A tryptophan on a loop beside a run of strands is the landmark of this site on the target, a DUF2591 domain-containing protein. The binder is a nanobody (VHH) of 118 residues. Its numbering, like the target's, runs sequentially along the chain and follows no antibody scheme.

The target sequence is: MEDRELLELAAKASRQERSPAGDLWSNERGMLWNPLDDDGDALRLAIRLRLWLHVEEYSASARRAGGAWIGCEARLHGGIKAATRRAIVRAAAAIGKEM

The starting design is: QVQLVQSGGGLVQAGGSLRLSCAASVRISSISILGWYRQAPGKQRELVADIFRDGGTDYADSGKGRFTISRDNAKNTVYLQMNRLKPEDTAVYYCHAVTLGRRFIQAWGQGTQVTVSS

Predicted structure:
Amino acid sequence: MEDRELLELAAKASRQERSPAGDLWSNERGMLWNPLDDDGDALRLAIRLRLWLHVEEYSASARRAGGAWIGCEARLHGGIKAATRRAIVRAAAAIGKEM
Amino acid sequence: QVQLVQSGGGLVQAGGSLRLSCAASVRISSISILGWYRQAPGKQRELVADIFRDGGTDYADSGKGRFTISRDNAKNTVYLQMNRLKPEDTAVYYCHAVTLGRRFIQAWGQGTQVTVSS
């Protein structure tokens, strides 16, 4: 699944705001919303969806309440911080896909 | 990879107890998250309990106070003790393992039926 599709599904799940031009928008930062790249956007996404997060040295995973763990490997995503953001987005996208 | 073999299910009267077991093919001390899930007919699979490598636990509200997850590293086995069972606990129960090493690996047990009669 491409990053754009992941972000659209995660935005659906969290009911993310859009700019007048239709871009995903972070009201908190006053700029484009991207939890794959921005720690604050990722943390706010995880909080809004009440995601459970488990992070270890080389991989991270996230899940919705009652759901299965979705993991990301640091080696595939540019380090543990990026892998953690991606796990959050993937878990959010899974919620959005069910909606 | 990781194989999980379950045992301990069956039919029990309401108010009764069962202990589910799940044996792993690898050392469970190396597994980051061990857990139990259940799926009742017509419902989504849902978490029952997790136990983490550090010994921390998380319980779904439906079984909190009645269910206890534990592990025995020497036997490579994770357990779910279920007390004061209710007909609503009737489901197929699955154990689950997640390893958060350089590779993300997960495995599911084969499932065991728990049936609670009134």

That tryptophan is the target's Trp69, and the binder's Ile33, Phe52 and Val98 all rest against it. Nearby, the target offers an acidic Glu56, a basic Arg63 and strands that meet the binder's CDR3 loop. Every structure here is a model, so read each effect on binding as a prediction, not a measurement. Each mutant is compared with the working design, the best so far, and swaps always refer to the binder.

What happens when CDR3 gains aromatic rings through V98F and R102Y? The mutant ranks far lower. Val98 lies against the target's Trp69 and Arg102 against its Tyr58, but after the swaps the binder has no reliable placement. A ring may be too bulky at 98, though either swap could be responsible.

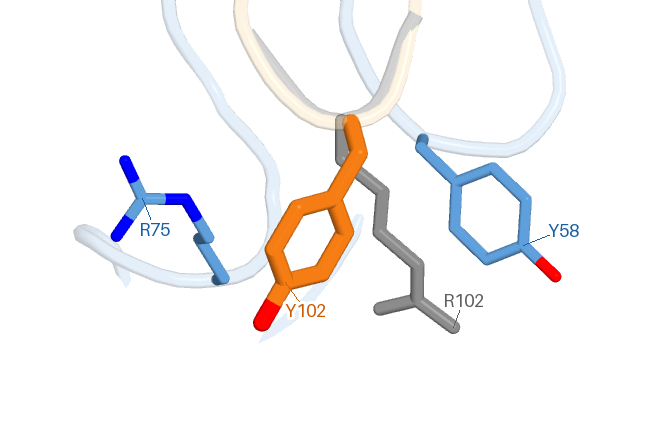
R102Y is shown near Tyr58 and Arg75, with the old side chain gray, the new one orange and the target's residues blue. In every panel, a dashed line is a polar contact in that particular model; a bond that most other predictions lack is treated as absent in the text.

How does F52D in CDR2 fare alongside G101F in CDR3? The pair is predicted to bind much worse, and its position on the target is uncertain. Phe52 covers the target's Trp52, His54 and Trp69, a ring-rich patch that should suit a charged aspartate poorly. Gly101 hydrogen-bonds through its backbone to the target's Ser59, and a large side chain could disturb that turn.

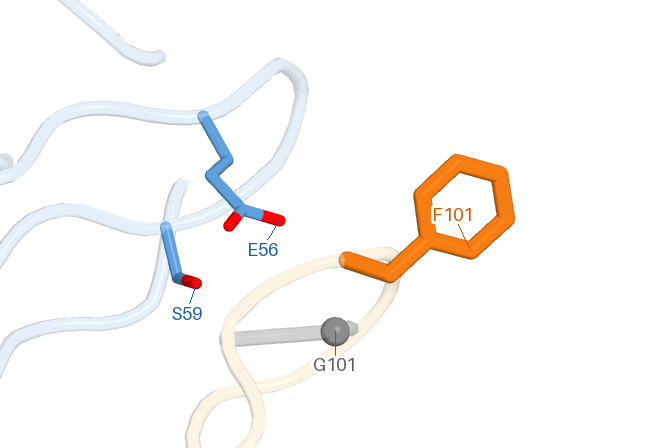
G101F is shown with the target's Glu56 and Ser59.

And S32F in CDR1, combined with F104M in CDR3? This also ranks far lower, with no dependable model of the complex. Ser32 hydrogen-bonds to the target's Glu56, which a phenylalanine side chain cannot do. Phe104 lies over the target's Gly71 and Glu73, and methionine's effect there cannot be separated out.

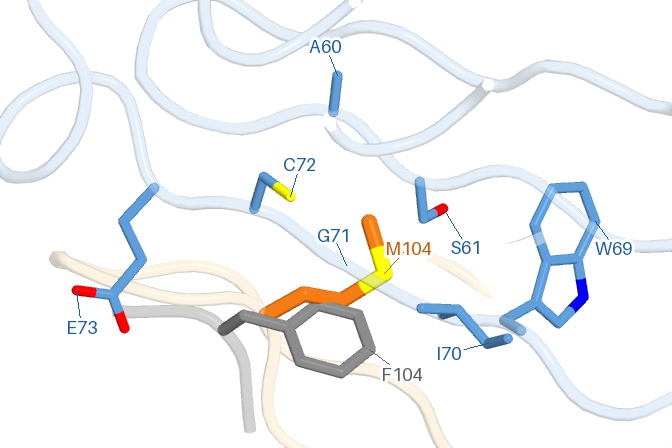
F104M, laid onto the earlier pose, is shown along the target's Trp69 to Glu73.

Suppose the swaps are D58N in CDR2 and F104L? The mutant is predicted to bind better and becomes the working design. Asn58 still touches the target's Trp52 but gives up the aspartate's salt bridge to Arg63. Leu104 keeps the packing on Gly71 and Glu73 and the backbone hydrogen bond to Glu73, while the binder's Leu100 loses its backbone bond to Ser59. These contacts do not explain the gain, and neither swap can claim it alone.

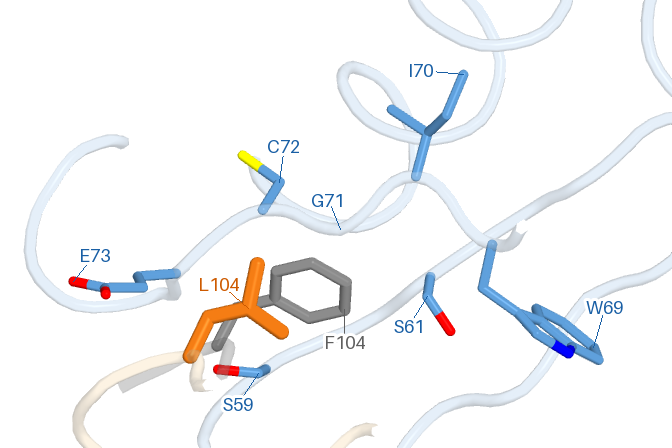
F104L is shown with target residues including Gly71, Cys72 and Glu73.

What does S32L do by itself? It drops the design far down the ranking, and the binder no longer settles in a clear position. Leucine replaces a small hydroxyl that bonds to the target's Glu56 with a larger, greasy group. As with phenylalanine earlier, the likely trouble is a lost hydrogen bond, added bulk, or both.

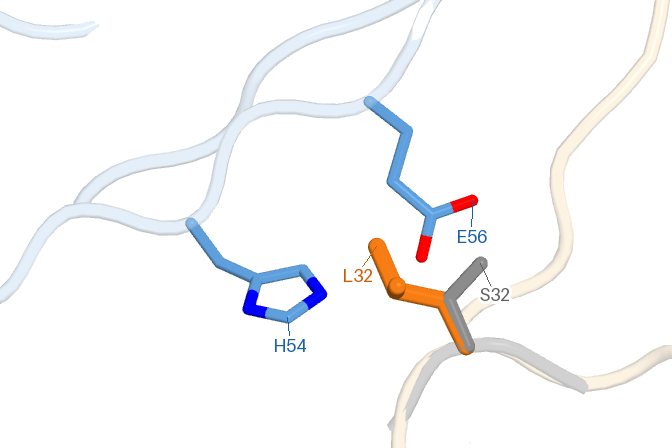
S32L, laid onto the earlier pose, is shown beside the target's His54 and Glu56.

Where does F52D land when its partner is L100G? Far lower than the working design, again without a trustworthy placement. Phe52 rests on the target's His54 and Trp69, and Leu100 on His54, Glu56 and Ser59. The swaps together strip much of the nonpolar cover from His54, a plausible cause of the decline.

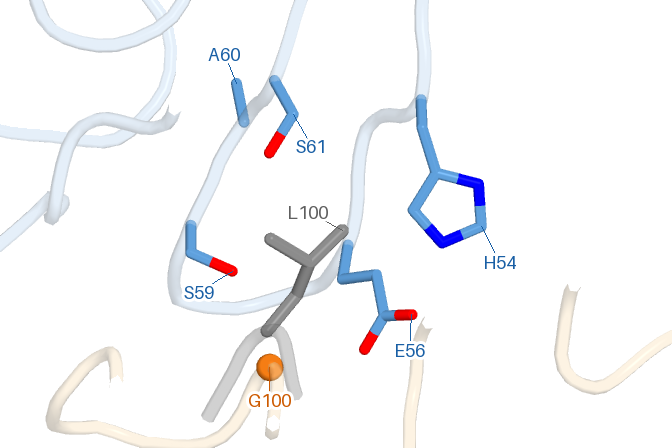
L100G is shown with the target's His54, Glu56 and Ser59 to Ser61.

What about L100F alone? Predicted binding is much worse. Phe100 keeps His54 and Glu56 and trades Ser59 for Ser61 and Trp69, but the whole binder shifts. Its framework gains hydrogen bonds, from Tyr37 to the target's Arg63 and from Gln44 to Arg64, while Ser32 loses Glu56 and Ile33 loses His54. The ring seems to make room for itself at the expense of CDR1.

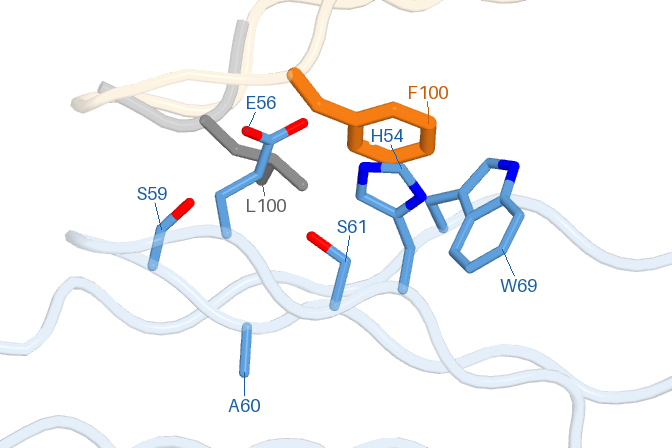
L100F is shown among target residues including His54, Glu56, Ser61 and Trp69.

How do R53S in CDR2 and R102K compare with the arginines they replace? They rank lower. Arg53 forms a salt bridge with the target's Glu56, which serine hardly reaches. Lys102 still lies against the target's Tyr58, but lacks the hydrogen bond to it and the backbone bond to Arg75 seen with arginine. Either loss could matter.

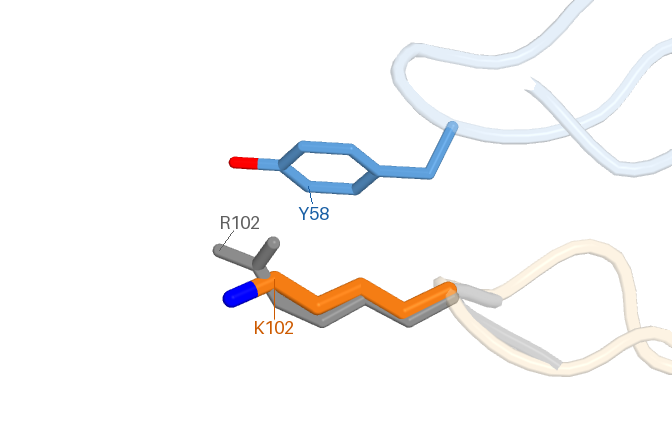
R102K is shown next to the target's Tyr58.

What comes of pairing V98I with L100Y? The mutant is predicted to bind far worse, and the model cannot place it with confidence. In the working design, Val98 only grazes the target's Trp69, while Leu100 nestles against His54, Glu56 and Ser59. Given the phenylalanine result, a ring at 100 is the natural suspect, though isoleucine may contribute.

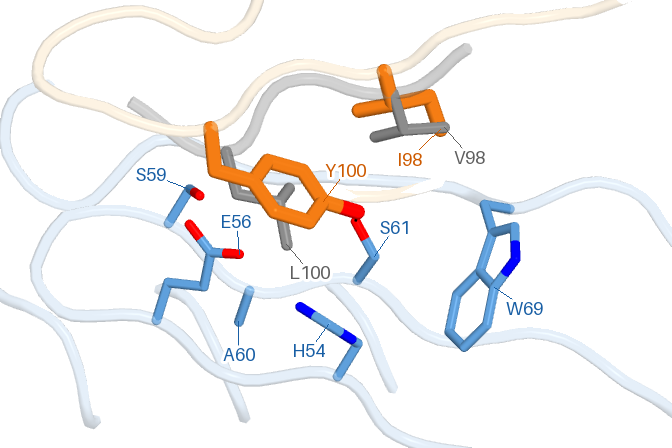
L100Y and V98I are shown with target residues including His54, Glu56, Ser59 and Trp69.

What is the effect of Q106M, further along CDR3? The mutant ranks higher and takes over as the working design. Gln106 merely brushes the target's Trp69 and Gly71, whereas Met106 packs against Trp69 and Ile70. The binder's Tyr37 also settles onto the target's Gly67. A flexible, nonpolar chain probably suits this hydrophobic surface better than a polar amide does.

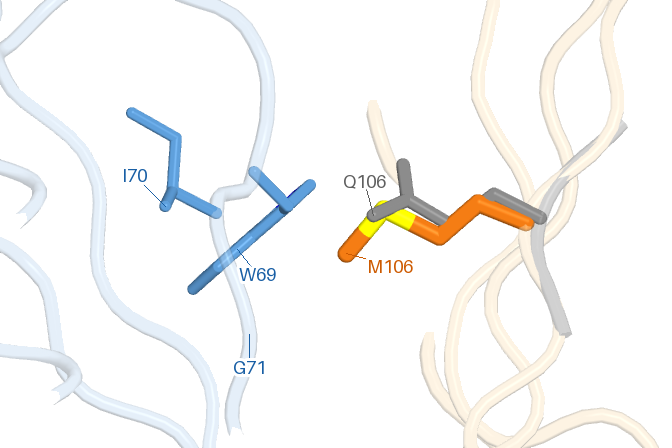
Q106M is shown with the target's Trp69, Ile70 and Gly71.

How do I33T in CDR1 and D50E in CDR2 work out together? They rank much lower, leaving the binding position unresolved. Ile33 touches the target's His54 and Trp69, and threonine offers those rings less nonpolar surface. Asp50 forms a salt bridge with the target's Arg63, and glutamate keeps the charge on a longer arm. This mutant alone cannot tell their effects apart.

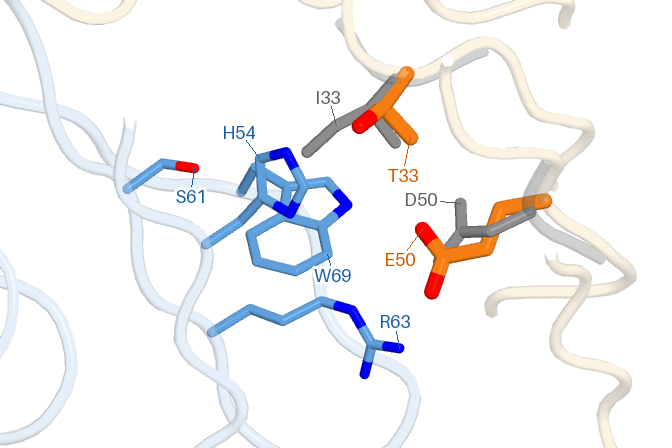
I33T and D50E, laid onto the earlier pose, are shown with the target's His54, Ser61, Arg63 and Trp69.

What if G101L and R103L bring more leucine into CDR3? The prediction is for much worse binding. Arg103 packs on the target's Arg75 despite their like charges, and Leu103 removes that repulsion but scarcely touches Arg75 or Glu73. Leu101 makes no lasting contact, so the backbone bond to Ser59 is gone. The binder's Leu100 moves from His54 and Glu56 to Tyr58 and Glu73, and Arg102 leaves Tyr58. The loop appears to rearrange, perhaps because it needs glycine's flexibility.

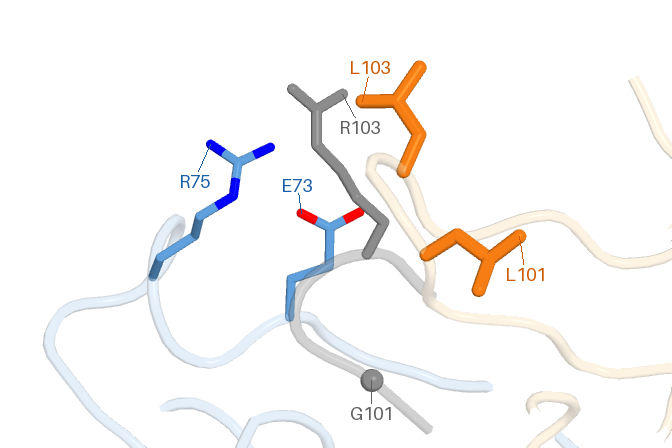
R103L and G101L are shown with the target's Glu73 and Arg75.

And if S32G accompanies R102F? The mutant ranks lower. Gly32 cannot keep serine's hydrogen bond to the target's Glu56. Phe102 packs on the target's Tyr58 and Arg75, but the backbone bond to Arg75 disappears. Contacts appear elsewhere, including hydrogen bonds from the binder's Asp50 to Trp69 and from Leu100 to Ser59, yet they evidently do not make up the difference.

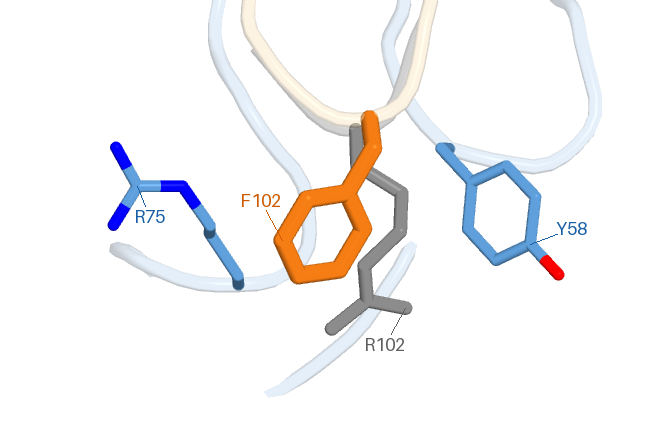
R102F is shown with the target's Tyr58 and Arg75.

What follows from V98L together with L104F, which restores the original ring? This combination is predicted to bind far worse. Both positions keep their partners, the target's Trp69 for 98 and Gly71 and Glu73 for 104. Elsewhere, though, Met106 slips off Ile70 and Arg102 loses its backbone bond to Arg75, while Leu100 picks up Ala60. Extra bulk may nudge CDR3 out of place, but these modest changes do not fully explain so large a drop.

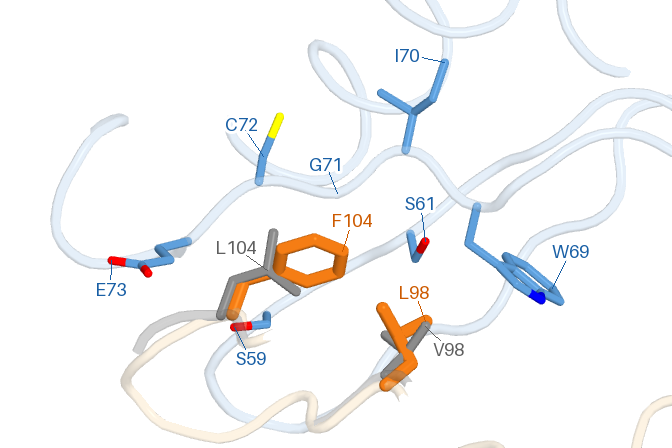
L104F and V98L are shown with target residues including Trp69, Ile70, Gly71 and Glu73.

How does the design respond to I33D and H96I? It ranks far lower and has no convincing fit to the target. His96, at the base of CDR3, only skims the target's Trp69, while Ile33 sits against both Trp69 and His54. Burying a charge there is probably costly, which would echo the threonine mutant, though both swaps at 33 come with a partner.

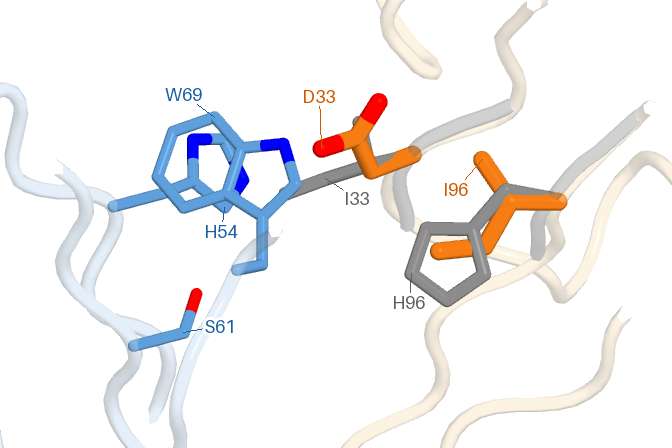
I33D and H96I, laid onto the earlier pose, are shown with the target's His54, Ser61 and Trp69.

What happens when D50E is paired instead with G56I, also in CDR2? The mutant is predicted to bind better and is carried forward as the working design. Glu50 keeps the salt bridge to the target's Arg63 and adds a hydrogen bond to Trp69, while binder position 56 makes no regular contact before or after. Glutamate's reach may help, but aspartate makes that same bond in some models, and Ile56 could act indirectly. The result also casts suspicion on I33T in the earlier pairing.

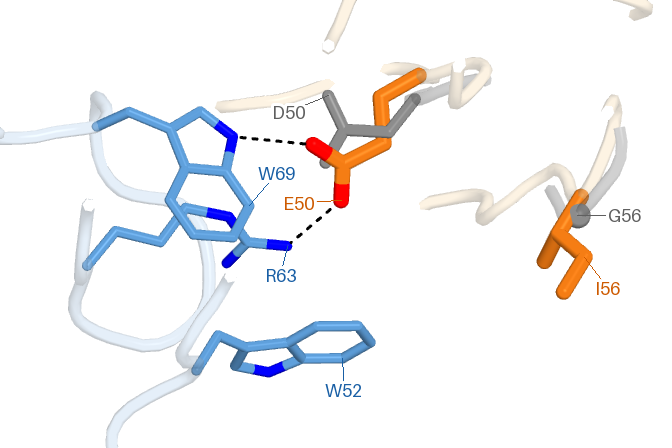
D50E and G56I are shown with the target's Trp52, Arg63 and Trp69.

Where do R102K and L104T leave the design? Much lower in the ranking. Lys102 loses arginine's hold on the target's Tyr58 and Arg75 and only glances off Leu76. Thr104 hydrogen-bonds to the backbone of Gly71, but leucine's packing and its backbone bond to Glu73 are lost. Together the swaps seem to loosen CDR3 from the strand.

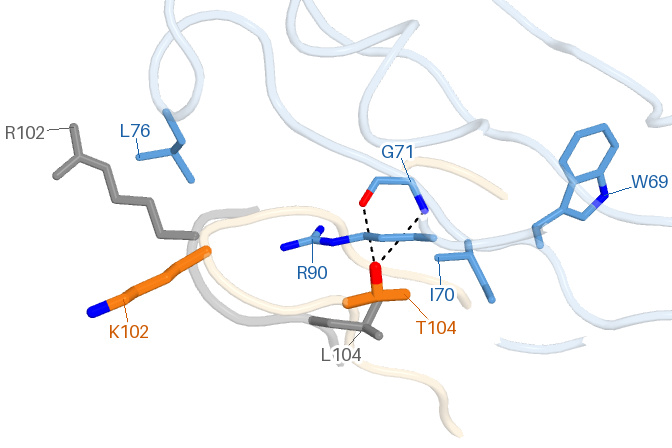
L104T and R102K are shown, with the old binder laid onto the new pose, near target residues including Ile70, Gly71 and Leu76.

The best design overall carries D50E, G56I, D58N, F104L and Q106M. It ranks far higher than the start, and its interface is modeled with confidence.

Its sequence is: QVQLVQSGGGLVQAGGSLRLSCAASVRISSISILGWYRQAPGKQRELVAEIFRDGITNYADSGKGRFTISRDNAKNTVYLQMNRLKPEDTAVYYCHAVTLGRRLIMAWGQGTQVTVSS

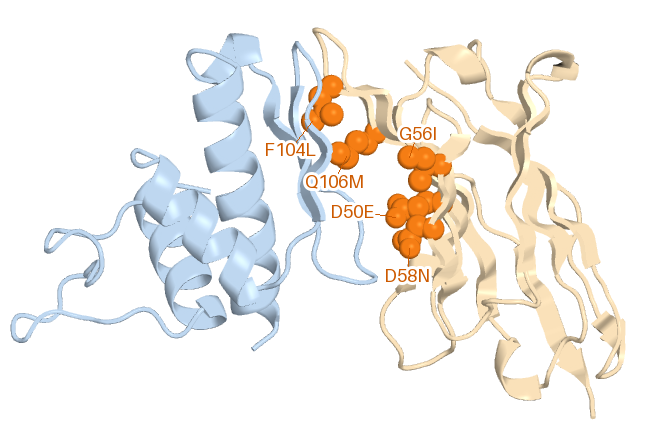
The whole final complex is shown with the target pale blue, the binder pale orange and the side chains that differ from the start as orange spheres.

So what does this target want? The predictions favor nonpolar cover for its Trp69 and His54, supplied by the binder's Ile33, Phe52, Val98 and Leu100, with Met106 extending the patch to Ile70. Around that center they favor matched polar partners: Ser32 and Arg53 for the target's Glu56, and an acid at 50, glutamate in the best design, for Arg63. Along CDR3 they favor glycine at 101 by the target's Ser59, arginine at 102 by Tyr58 and Arg75, and leucine at 104 over Gly71 and Glu73. The framework's Tyr37 and Leu47 hold the target's loop from Gly66 to Ala68, although no swap tests them.

The clearest things to avoid, each shown by a lone swap, are leucine at 32 and phenylalanine at 100. Paired swaps also argue, less firmly, against polar or charged residues at 33 and 52, added bulk at 98 and 101, and giving up Arg102. Here the predictions favor side chains that fit without displacing their neighbors, since a new contact often comes at the cost of an existing one.